Interviewer: The starting design is an antibody Fv against the ribonuclease P protein component from Prevotellaceae.

Target: MSTSDFPRRYTFGKPEHLCLERDINQLFSSRQKSIIAFPLRLLMLVVPYSGSGPHAKVLISVSKRHFKHAVDRNRAKRQVREAYRLQKHRLLEHIPEQSAVHLAFIWLSDDPMPSDLVHKRMLTLLNRAADRLQMGEAPQSTPQ

Starting design: VH: EVQLVESGGGLVKPGGSLKLSCAASGFTISSYIMSWVRQTPEKRLEWVAMITLRRARKYYPDSVKGRFTISRDNAKNTLYLQMSSLRSEDTAMYYCARLGSSWSLAYWGQGTLVTVSS VL: DIQMTQSPASQSASLGESVTITCLASQTIYAYLAWYQQKPGKSPQLLIYAADDLEDGVPSRFSGSGSGTKFSFKISSLQAEDFVSYYCQQDFGYPYTFGGGTKLEIK

Structure prediction before any mutation:
């Protein structure tokens, strides 16, 4: 009958972390245009899928330049992590089966931000990232 | 130009079955998340089915779960809604809709009317 | 399920006036809210997504605002074609639910 699938998974576990130095270097040296929705910047690189594990790996960066105290940096990281955790399905559905993505969310503000604003900006970033993925496989405007 | 054209509506008795079709043109149906949304005679809108891109995962509200099945035929570029065990409260205009990357319903068909009556 | 309470159910207004329509969510939906316009005999048309982002081609007299549980939709300087029905919809939590609608009538 119905094994209706409710993938309401709102987790963000260790396998989803972008932590290998080689992968981080590749992401930050890529020529892909970043997507900006202040107070966040998103870097995205599409890579071949390894065959196992998650299709997206994420780094969240909050520089000491923006917040002197670790508690403030950790609060900002937690806001971004929470917003991604709740919204990530909007991007994941658009990743091609043979592909994976590496993501970096970079905090840009010297000021703390309300959580509702961080969620709105995360929504903007994920929607634009999904547009970029969809343009690679979507019905085309006229080819150039 | 993006177009969605629904068909297959009609009059059916309670407990009956009906299969709706939505012919898509101007885009490849397998590249977008697709949905069915219905509007009752009281003008209430209700989302009733969604099918995703990869893996074609299917989602339904409790009101239709187990009775309705969304599917697509990529070769025909057509979305379907199989309805069974129909009830009078299923009487509605049924719209086919395409989600954008924002998960908003950016494109709608013109609808097909389903009337469930004795 | 997340309930969307839309008010008013109907509203009368004159050409050139401004109106505001409200949707309340039964729990936070952050900014996951869209607004649709529906002309008689036609399917709904997306106007606003993500609470306050205008869909391409939508006139600037339409605007949205709000976050969390309370959202507003405003039409400034009403035109004749604006006297139709409007719906909000949340797309934060499955199943994605609509408000009850607002019919705007010329008076």
């Amino acid at each position: 009958m119905s094994t209706s699938d409710f993938p309401r998974r709102y987790t963000f576990g260790k396998p989803e972390h972008l932590c290998l130095e080689r992968d981080i270097n590749q992401l930050f040296s890529s020529r892909q245009k970043s997507i900006i929705a202040f107070p966040l910047r998103l870097l995205m690189l599409v890579v071949p899928y390894s065959g196992s594990g998650p299709h997206a790996k994420v780094l969240i960066s909050v520089s000491k330049r923006h917040f002197k105290h670790a508690v403030d940096r950790n609060r900002a990281k937690r806001q971004v992590r929470e917003a991604y955790r709740l919204q990530k399905h909007r991007l994941l559905e658009h990743i091609p089966e043979q592909s994976a993505v590496h993501l970096a969310f970079i905090w840009l503000s010297d000021d703390p931000m309300p959580s509702d604003l961080v969620h709105k900006r995360m929504l903007t970033l994920l929607n634009r990232a999904a547009d970029r993925l969809q343009m690679g496989e979507a019905p085309q405007s006229t080819p150039q | 130009e993006v177009q969605l054209v629904e068909s297959g509506g009609g009059l059916v008795k309670p407990g009956g079955s009906l299969k709706l079709s939505c012919a898509a043109s101007g885009f490849t149906i397998s590249s977008y998340i697709m949905s069915w949304v219905r509007q009752t005679p009281e003008k209430r809108l209700e989302w009733v089915a969604m099918i995703t891109l990869r893996r074609a995962r299917k989602y339904y509200p409790d009101s239709v779960k187990g009775r309705f099945t969304i599917s697509r035929d990529n070769a025909k570029n057509t979305l379907y809604l199989q309805m069974s065990s129909l009830r009078s409260e299923d009487t509605a205009m049924y719209y086919c809709a395409r989600l954008g990357s924002s998960w908003s319903l950016a494109y709608w068909g013109q609808g097909t009317l389903v009337t469930v009556s004795s | 399920d997340i309930q969307m309470t839309q008010s008013p159910a109907s509203q009368s207004a004159s050409l050139g006036e401004s109106v505001t329509i409200t949707c309340l969510a039964s729990q936070t939906i952050y900014a996951y809210l869209a607004w649709y316009q529906q002309k008689p005999g036609k399917s709904p048309q997306l106007l606003i997504y993500a609470a306050d982002d205008l869909e391409d081609g939508v006139p600037s007299r339409f605007s949205g605002s709000g976050s969390g549980t309370k959202f507003s939709f405003k039409i400034s300087s009403l035109q004749a074609e604006d006297f139709v029905s409007y719906y909000c919809q949340q797309d934060f939590g499955y199943p994605y639910t609509f408000g009850g609608g607002t019919k705007l009538e010329i008076k």

How does it sit?

Designer: The heavy chain (HC) lies against target Phe6, Arg90, Glu93, His94 and Asp131, while the light chain (LC) forms salt bridges with target Arg90 and Lys120. Numbering is sequential along each chain, and residues without HC or LC are the target's. All structures and outcomes here are computed, not measured.

Interviewer: What does LC Asp91 to Arg do?

Designer: Predicted binding is greatly reduced against the baseline, our best design so far. The aspartate pairs with Arg90, so arginine probably brings like charges together, though no reliable pose emerges to confirm that.

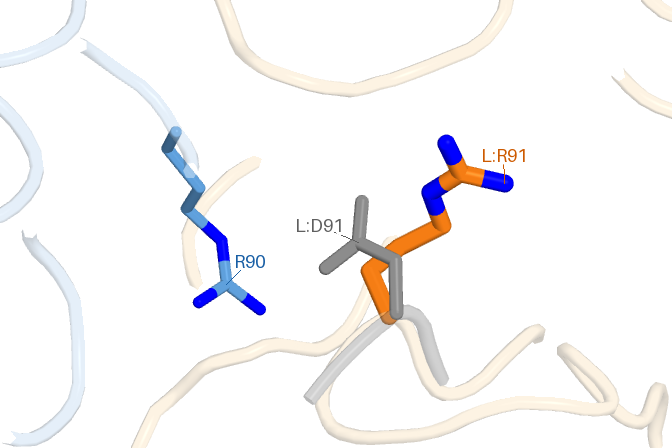
LC Asp91 to Arg beside Arg90, with the old side chain gray, the new orange and target residues blue. Throughout, dashed lines are the polar contacts of just the one model drawn; the discussion ignores those that don't recur across predictions.

Interviewer: And LC Tyr32 to Arg, Asp53 to Ala, Gly93 to Asp and Pro95 to Ala, all on that chain?

Designer: That variant is predicted to bind far worse, and its placement is uncertain. It removes a ring lying against Gln87, Arg90 and Leu123, plus a salt bridge to Lys120. Either loss could matter.

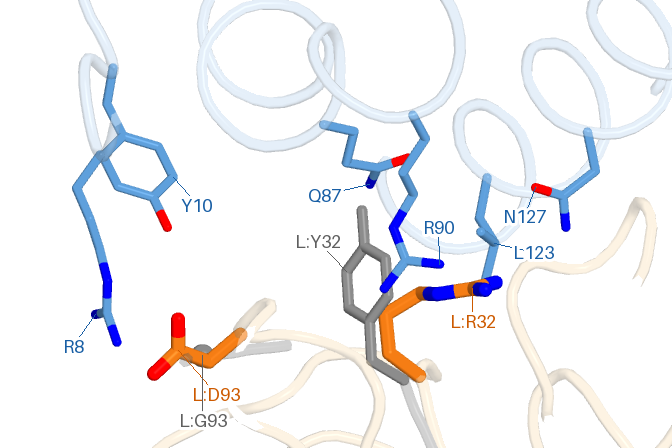
LC Tyr32 to Arg and LC Gly93 to Asp, overlaid on the earlier pose near Arg8, Gln87 and Arg90.

Interviewer: What about LC Tyr32 to His alone?

Designer: Predicted binding is improved, making this the baseline. Histidine keeps tyrosine's packing and hydrogen bond to Gln87, and adds one to Arg90. The pose shifts, and HC Trp103 bonds to Arg90's backbone. A smaller polar ring seems to fit better here.

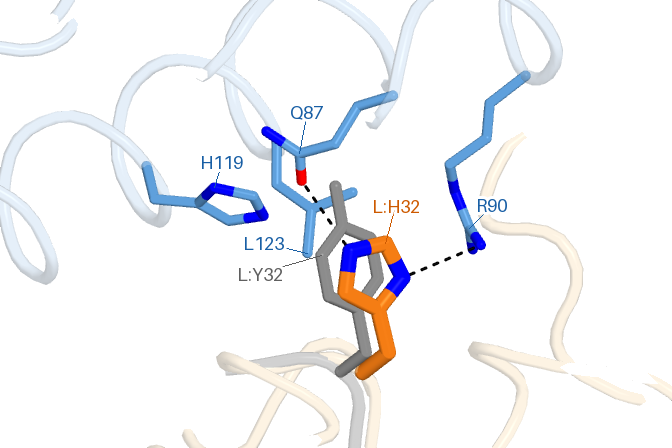
LC Tyr32 to His among Gln87, Arg90 and Leu123.

Interviewer: How does LC Asp52 to Leu fare?

Designer: The replacement is computed to be unfavorable. Leucine still touches Lys120 but cannot form aspartate's salt bridge, suggesting that the charge is what counts.

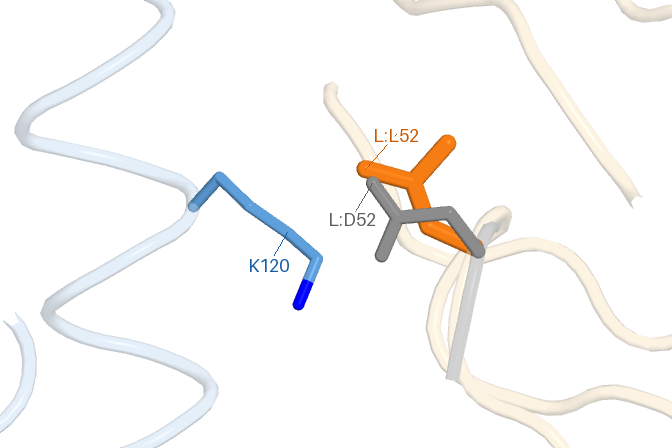
LC Asp52 to Leu beside Lys120.

Interviewer: This round combines HC Tyr32 to Asn, HC Leu53 to Met, HC Tyr59 to Phe and LC Ala31 to Asn. What happens?

Designer: Predicted binding is sharply reduced. HC Asn32 hardly reaches Gln134, where the ring rested, while the other replacements keep their packing partners. The pose moves, and HC positions 53 and 54 lose backbone hydrogen bonds to Glu93. No single cause can be separated out.

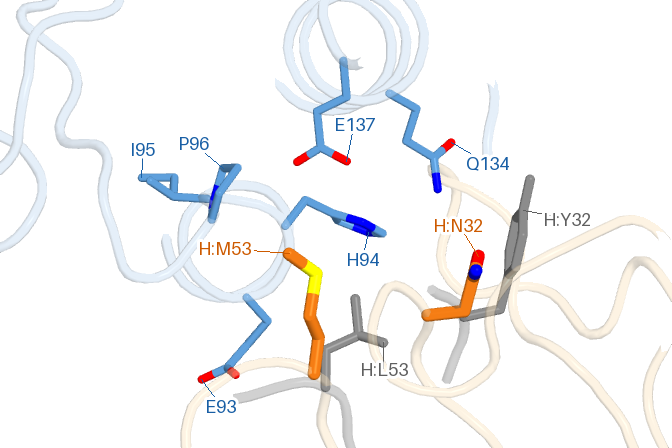
HC Leu53 to Met and HC Tyr32 to Asn near Glu93, His94 and Gln134.

Interviewer: And HC Tyr32 to Ser, LC Tyr30 to Val and LC Phe92 to Asp?

Designer: Together they are computed to be strongly unfavorable. LC Asp92 gains a salt bridge to Arg8, but the tyrosines' packing against Gln134, Leu86 and His119 largely disappears, as do several HC contacts with Glu93. Those losses may outweigh the new charge pair.

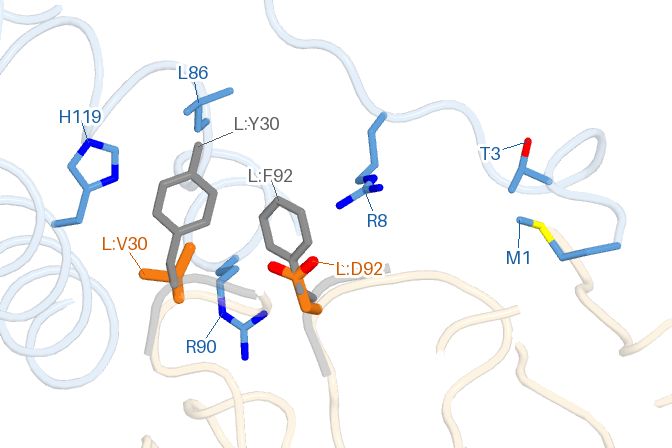
LC Phe92 to Asp and LC Tyr30 to Val near Arg8, Leu86 and His119.

Interviewer: What of HC Tyr59 to Gly, LC Tyr30 to Glu, LC Ala50 to His and LC Asp91 to Gln?

Designer: Predicted binding is about unchanged, so the baseline stays. Packing on Phe6 and His119 fades, and LC Gln91 keeps the backbone hydrogen bond to Arg90 without the salt bridge. New contacts, from LC His50 to Asn127 and HC Arg54 to Pro96 and Glu97, may compensate.

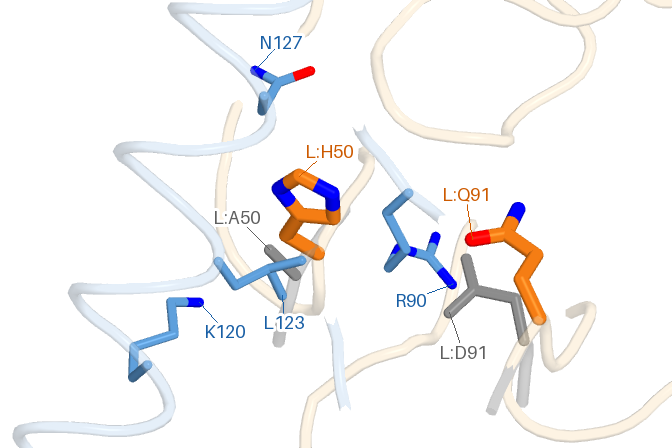
LC Ala50 to His and LC Asp91 to Gln near Arg90, Leu123 and Asn127.

Interviewer: Next are HC Ile29 to Val, HC Gly100 to Ala and HC Ser101 to Thr. The result?

Designer: This design is predicted to bind better, and all three carry forward. Threonine retains serine's hydrogen bond to Asp131 and, with its extra methyl, also reaches His94 and Gln134. The other two make no lasting target contact but could shape their loops, so the credit belongs to the set.

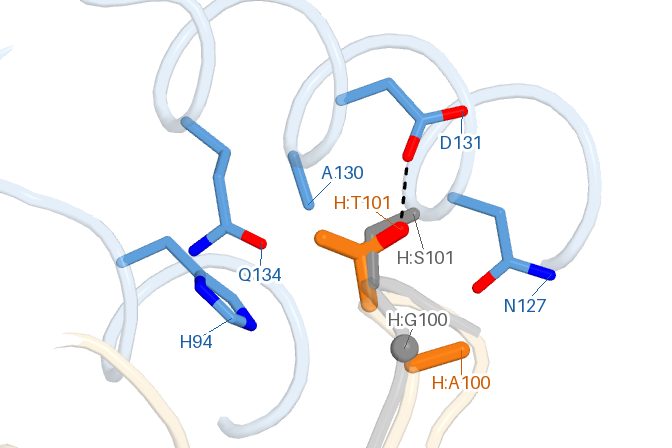
HC Ser101 to Thr and HC Gly100 to Ala near His94, Asp131 and Gln134.

Interviewer: What does LC Tyr94 to Ser do?

Designer: It leaves predicted binding essentially unchanged and is not kept. The ring's contact with Phe6 goes and serine only grazes Asp5, so that ring appears dispensable.

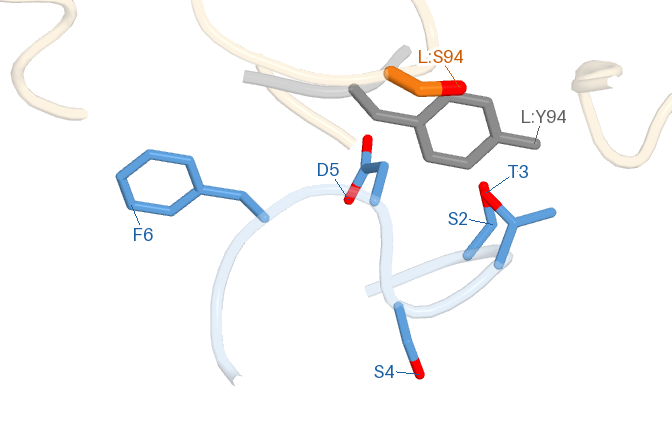
LC Tyr94 to Ser near Asp5 and Phe6.

Interviewer: And HC Thr101 to His?

Designer: Predicted binding is reduced. Histidine touches the same neighbors but loses the hydrogen bond to Asp131, and HC Trp103 loses its bond to Arg90's backbone. Packing alone apparently cannot make up for them.

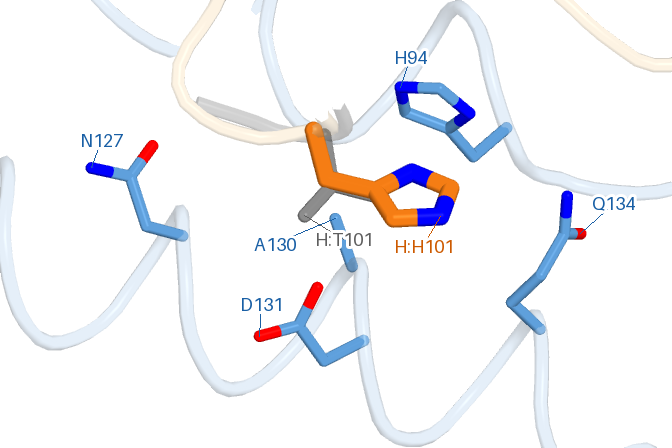
HC Thr101 to His among His94, Ala130, Asp131 and Gln134.

Interviewer: How about HC Ala56 to Gly, HC Ala106 to Asp and LC His32 to Asn?

Designer: The round is computed to be roughly neutral, and the baseline stands. Neither HC position holds a target contact, while LC Asn32 gives up histidine's hydrogen bonds and most of its packing. The contacts don't explain why this costs so little.

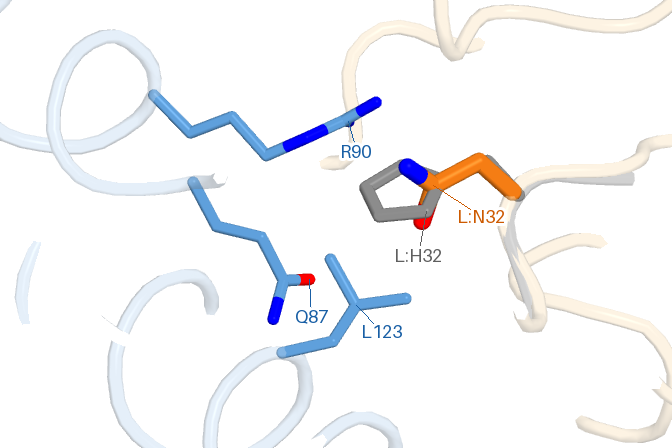
LC His32 to Asn near Gln87, Arg90 and Leu123.

Interviewer: What follows from HC Leu53 to Gln, HC Ser102 to Asn and LC Phe92 to Leu?

Designer: The variant is predicted to bind worse. HC Gln53 trades leucine's packing on His94 for Glu93, and neighboring HC Arg54 loses hydrogen bonds to Glu93 and Ile95, which may be the cost. HC Asn102 keeps the backbone bond to Arg90, and LC position 92 stays peripheral.

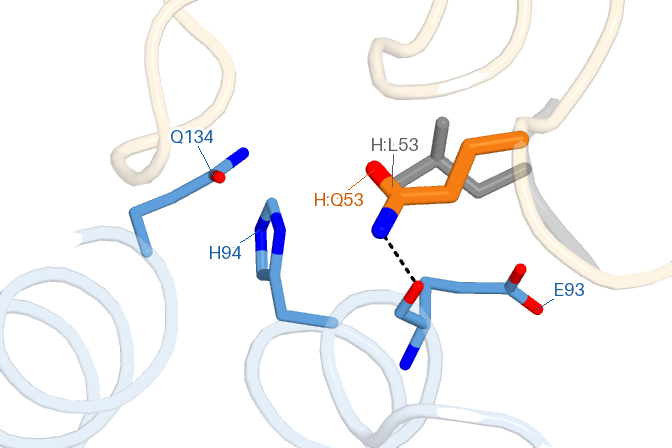
HC Leu53 to Gln near Glu93 and His94.

Interviewer: And HC Ala100 to Lys, HC Thr101 to His, LC Phe92 to Trp and LC Tyr94 to Val?

Designer: Predicted binding is improved, and this becomes the baseline. LC Trp92 lies against Arg8 and Leu86 and makes a backbone hydrogen bond to Arg8, whereas phenylalanine only brushed the target. LC Val94 touches Thr3 instead of Phe6, and HC Lys100 scarcely meets Asp131. HC His101 now bonds to Asp131, which it fails to do as a lone replacement, so its value seems to depend on its surroundings.

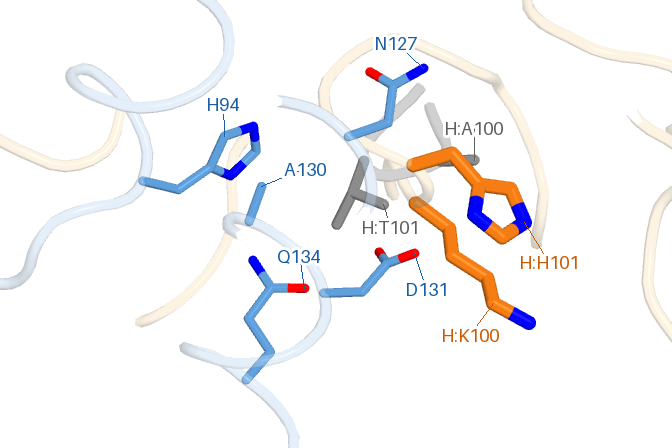
HC Thr101 to His and HC Ala100 to Lys near Asn127 and Asp131.

Interviewer: What about HC Phe27 to Asn, HC Ser102 to Tyr and LC Asp91 to Ile?

Designer: They are computed to be unfavorable. Tyrosine loses the small serine's hydrogen bonds to Arg90, His94 and Asn127, isoleucine cannot form the Arg90 salt bridge, and the pose shifts. HC position 27 has no stable target contact either way. The lost polar contacts are a plausible cause.

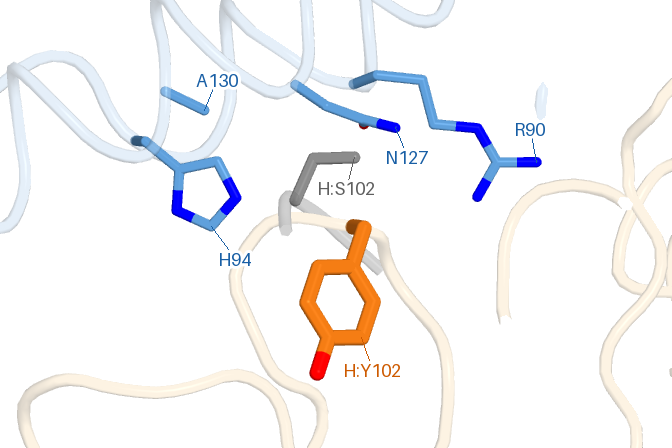
HC Ser102 to Tyr near Arg90, His94 and Asn127.

Interviewer: Which design is best overall?

Designer: The one carrying HC Val29, HC Lys100, HC His101, LC His32, LC Trp92 and LC Val94. It is predicted to bind far better than the start, with a confidently modelled interface.

Final design: VH: EVQLVESGGGLVKPGGSLKLSCAASGFTVSSYIMSWVRQTPEKRLEWVAMITLRRARKYYPDSVKGRFTISRDNAKNTLYLQMSSLRSEDTAMYYCARLKHSWSLAYWGQGTLVTVSS VL: DIQMTQSPASQSASLGESVTITCLASQTIYAHLAWYQQKPGKSPQLLIYAADDLEDGVPSRFSGSGSGTKFSFKISSLQAEDFVSYYCQQDWGVPYTFGGGTKLEIK

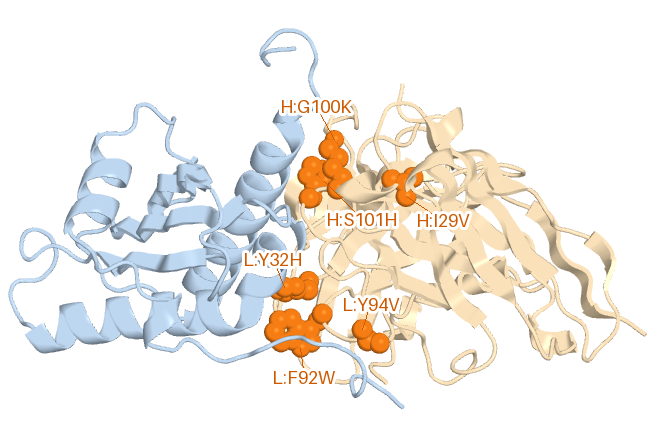
The final complex, with the target pale blue, the binder pale orange and side chains that differ from the start as orange spheres.

Interviewer: So what does this target want?

Designer: The predictions favor surrounding Arg90 with a compact polar ring at LC 32, an acid at LC 91, a small hydrogen-bonding residue at HC 102 and the retained tryptophan at HC 103. They favor acids at LC 52 and LC 53 for Lys120, and a side chain at HC 101 that bonds to Asp131. Aromatics at HC 32 and LC 92 and leucine at HC 53 also look useful, though that evidence comes from combined replacements. LC 94 is tolerant, and amides at LC 32 or LC 91 pass in some combinations.

The predictions argue against putting a positive charge opposite Arg90, swapping salt-bridging acids for hydrophobic side chains, or adding bulk at HC 101 and HC 102 that costs hydrogen bonds.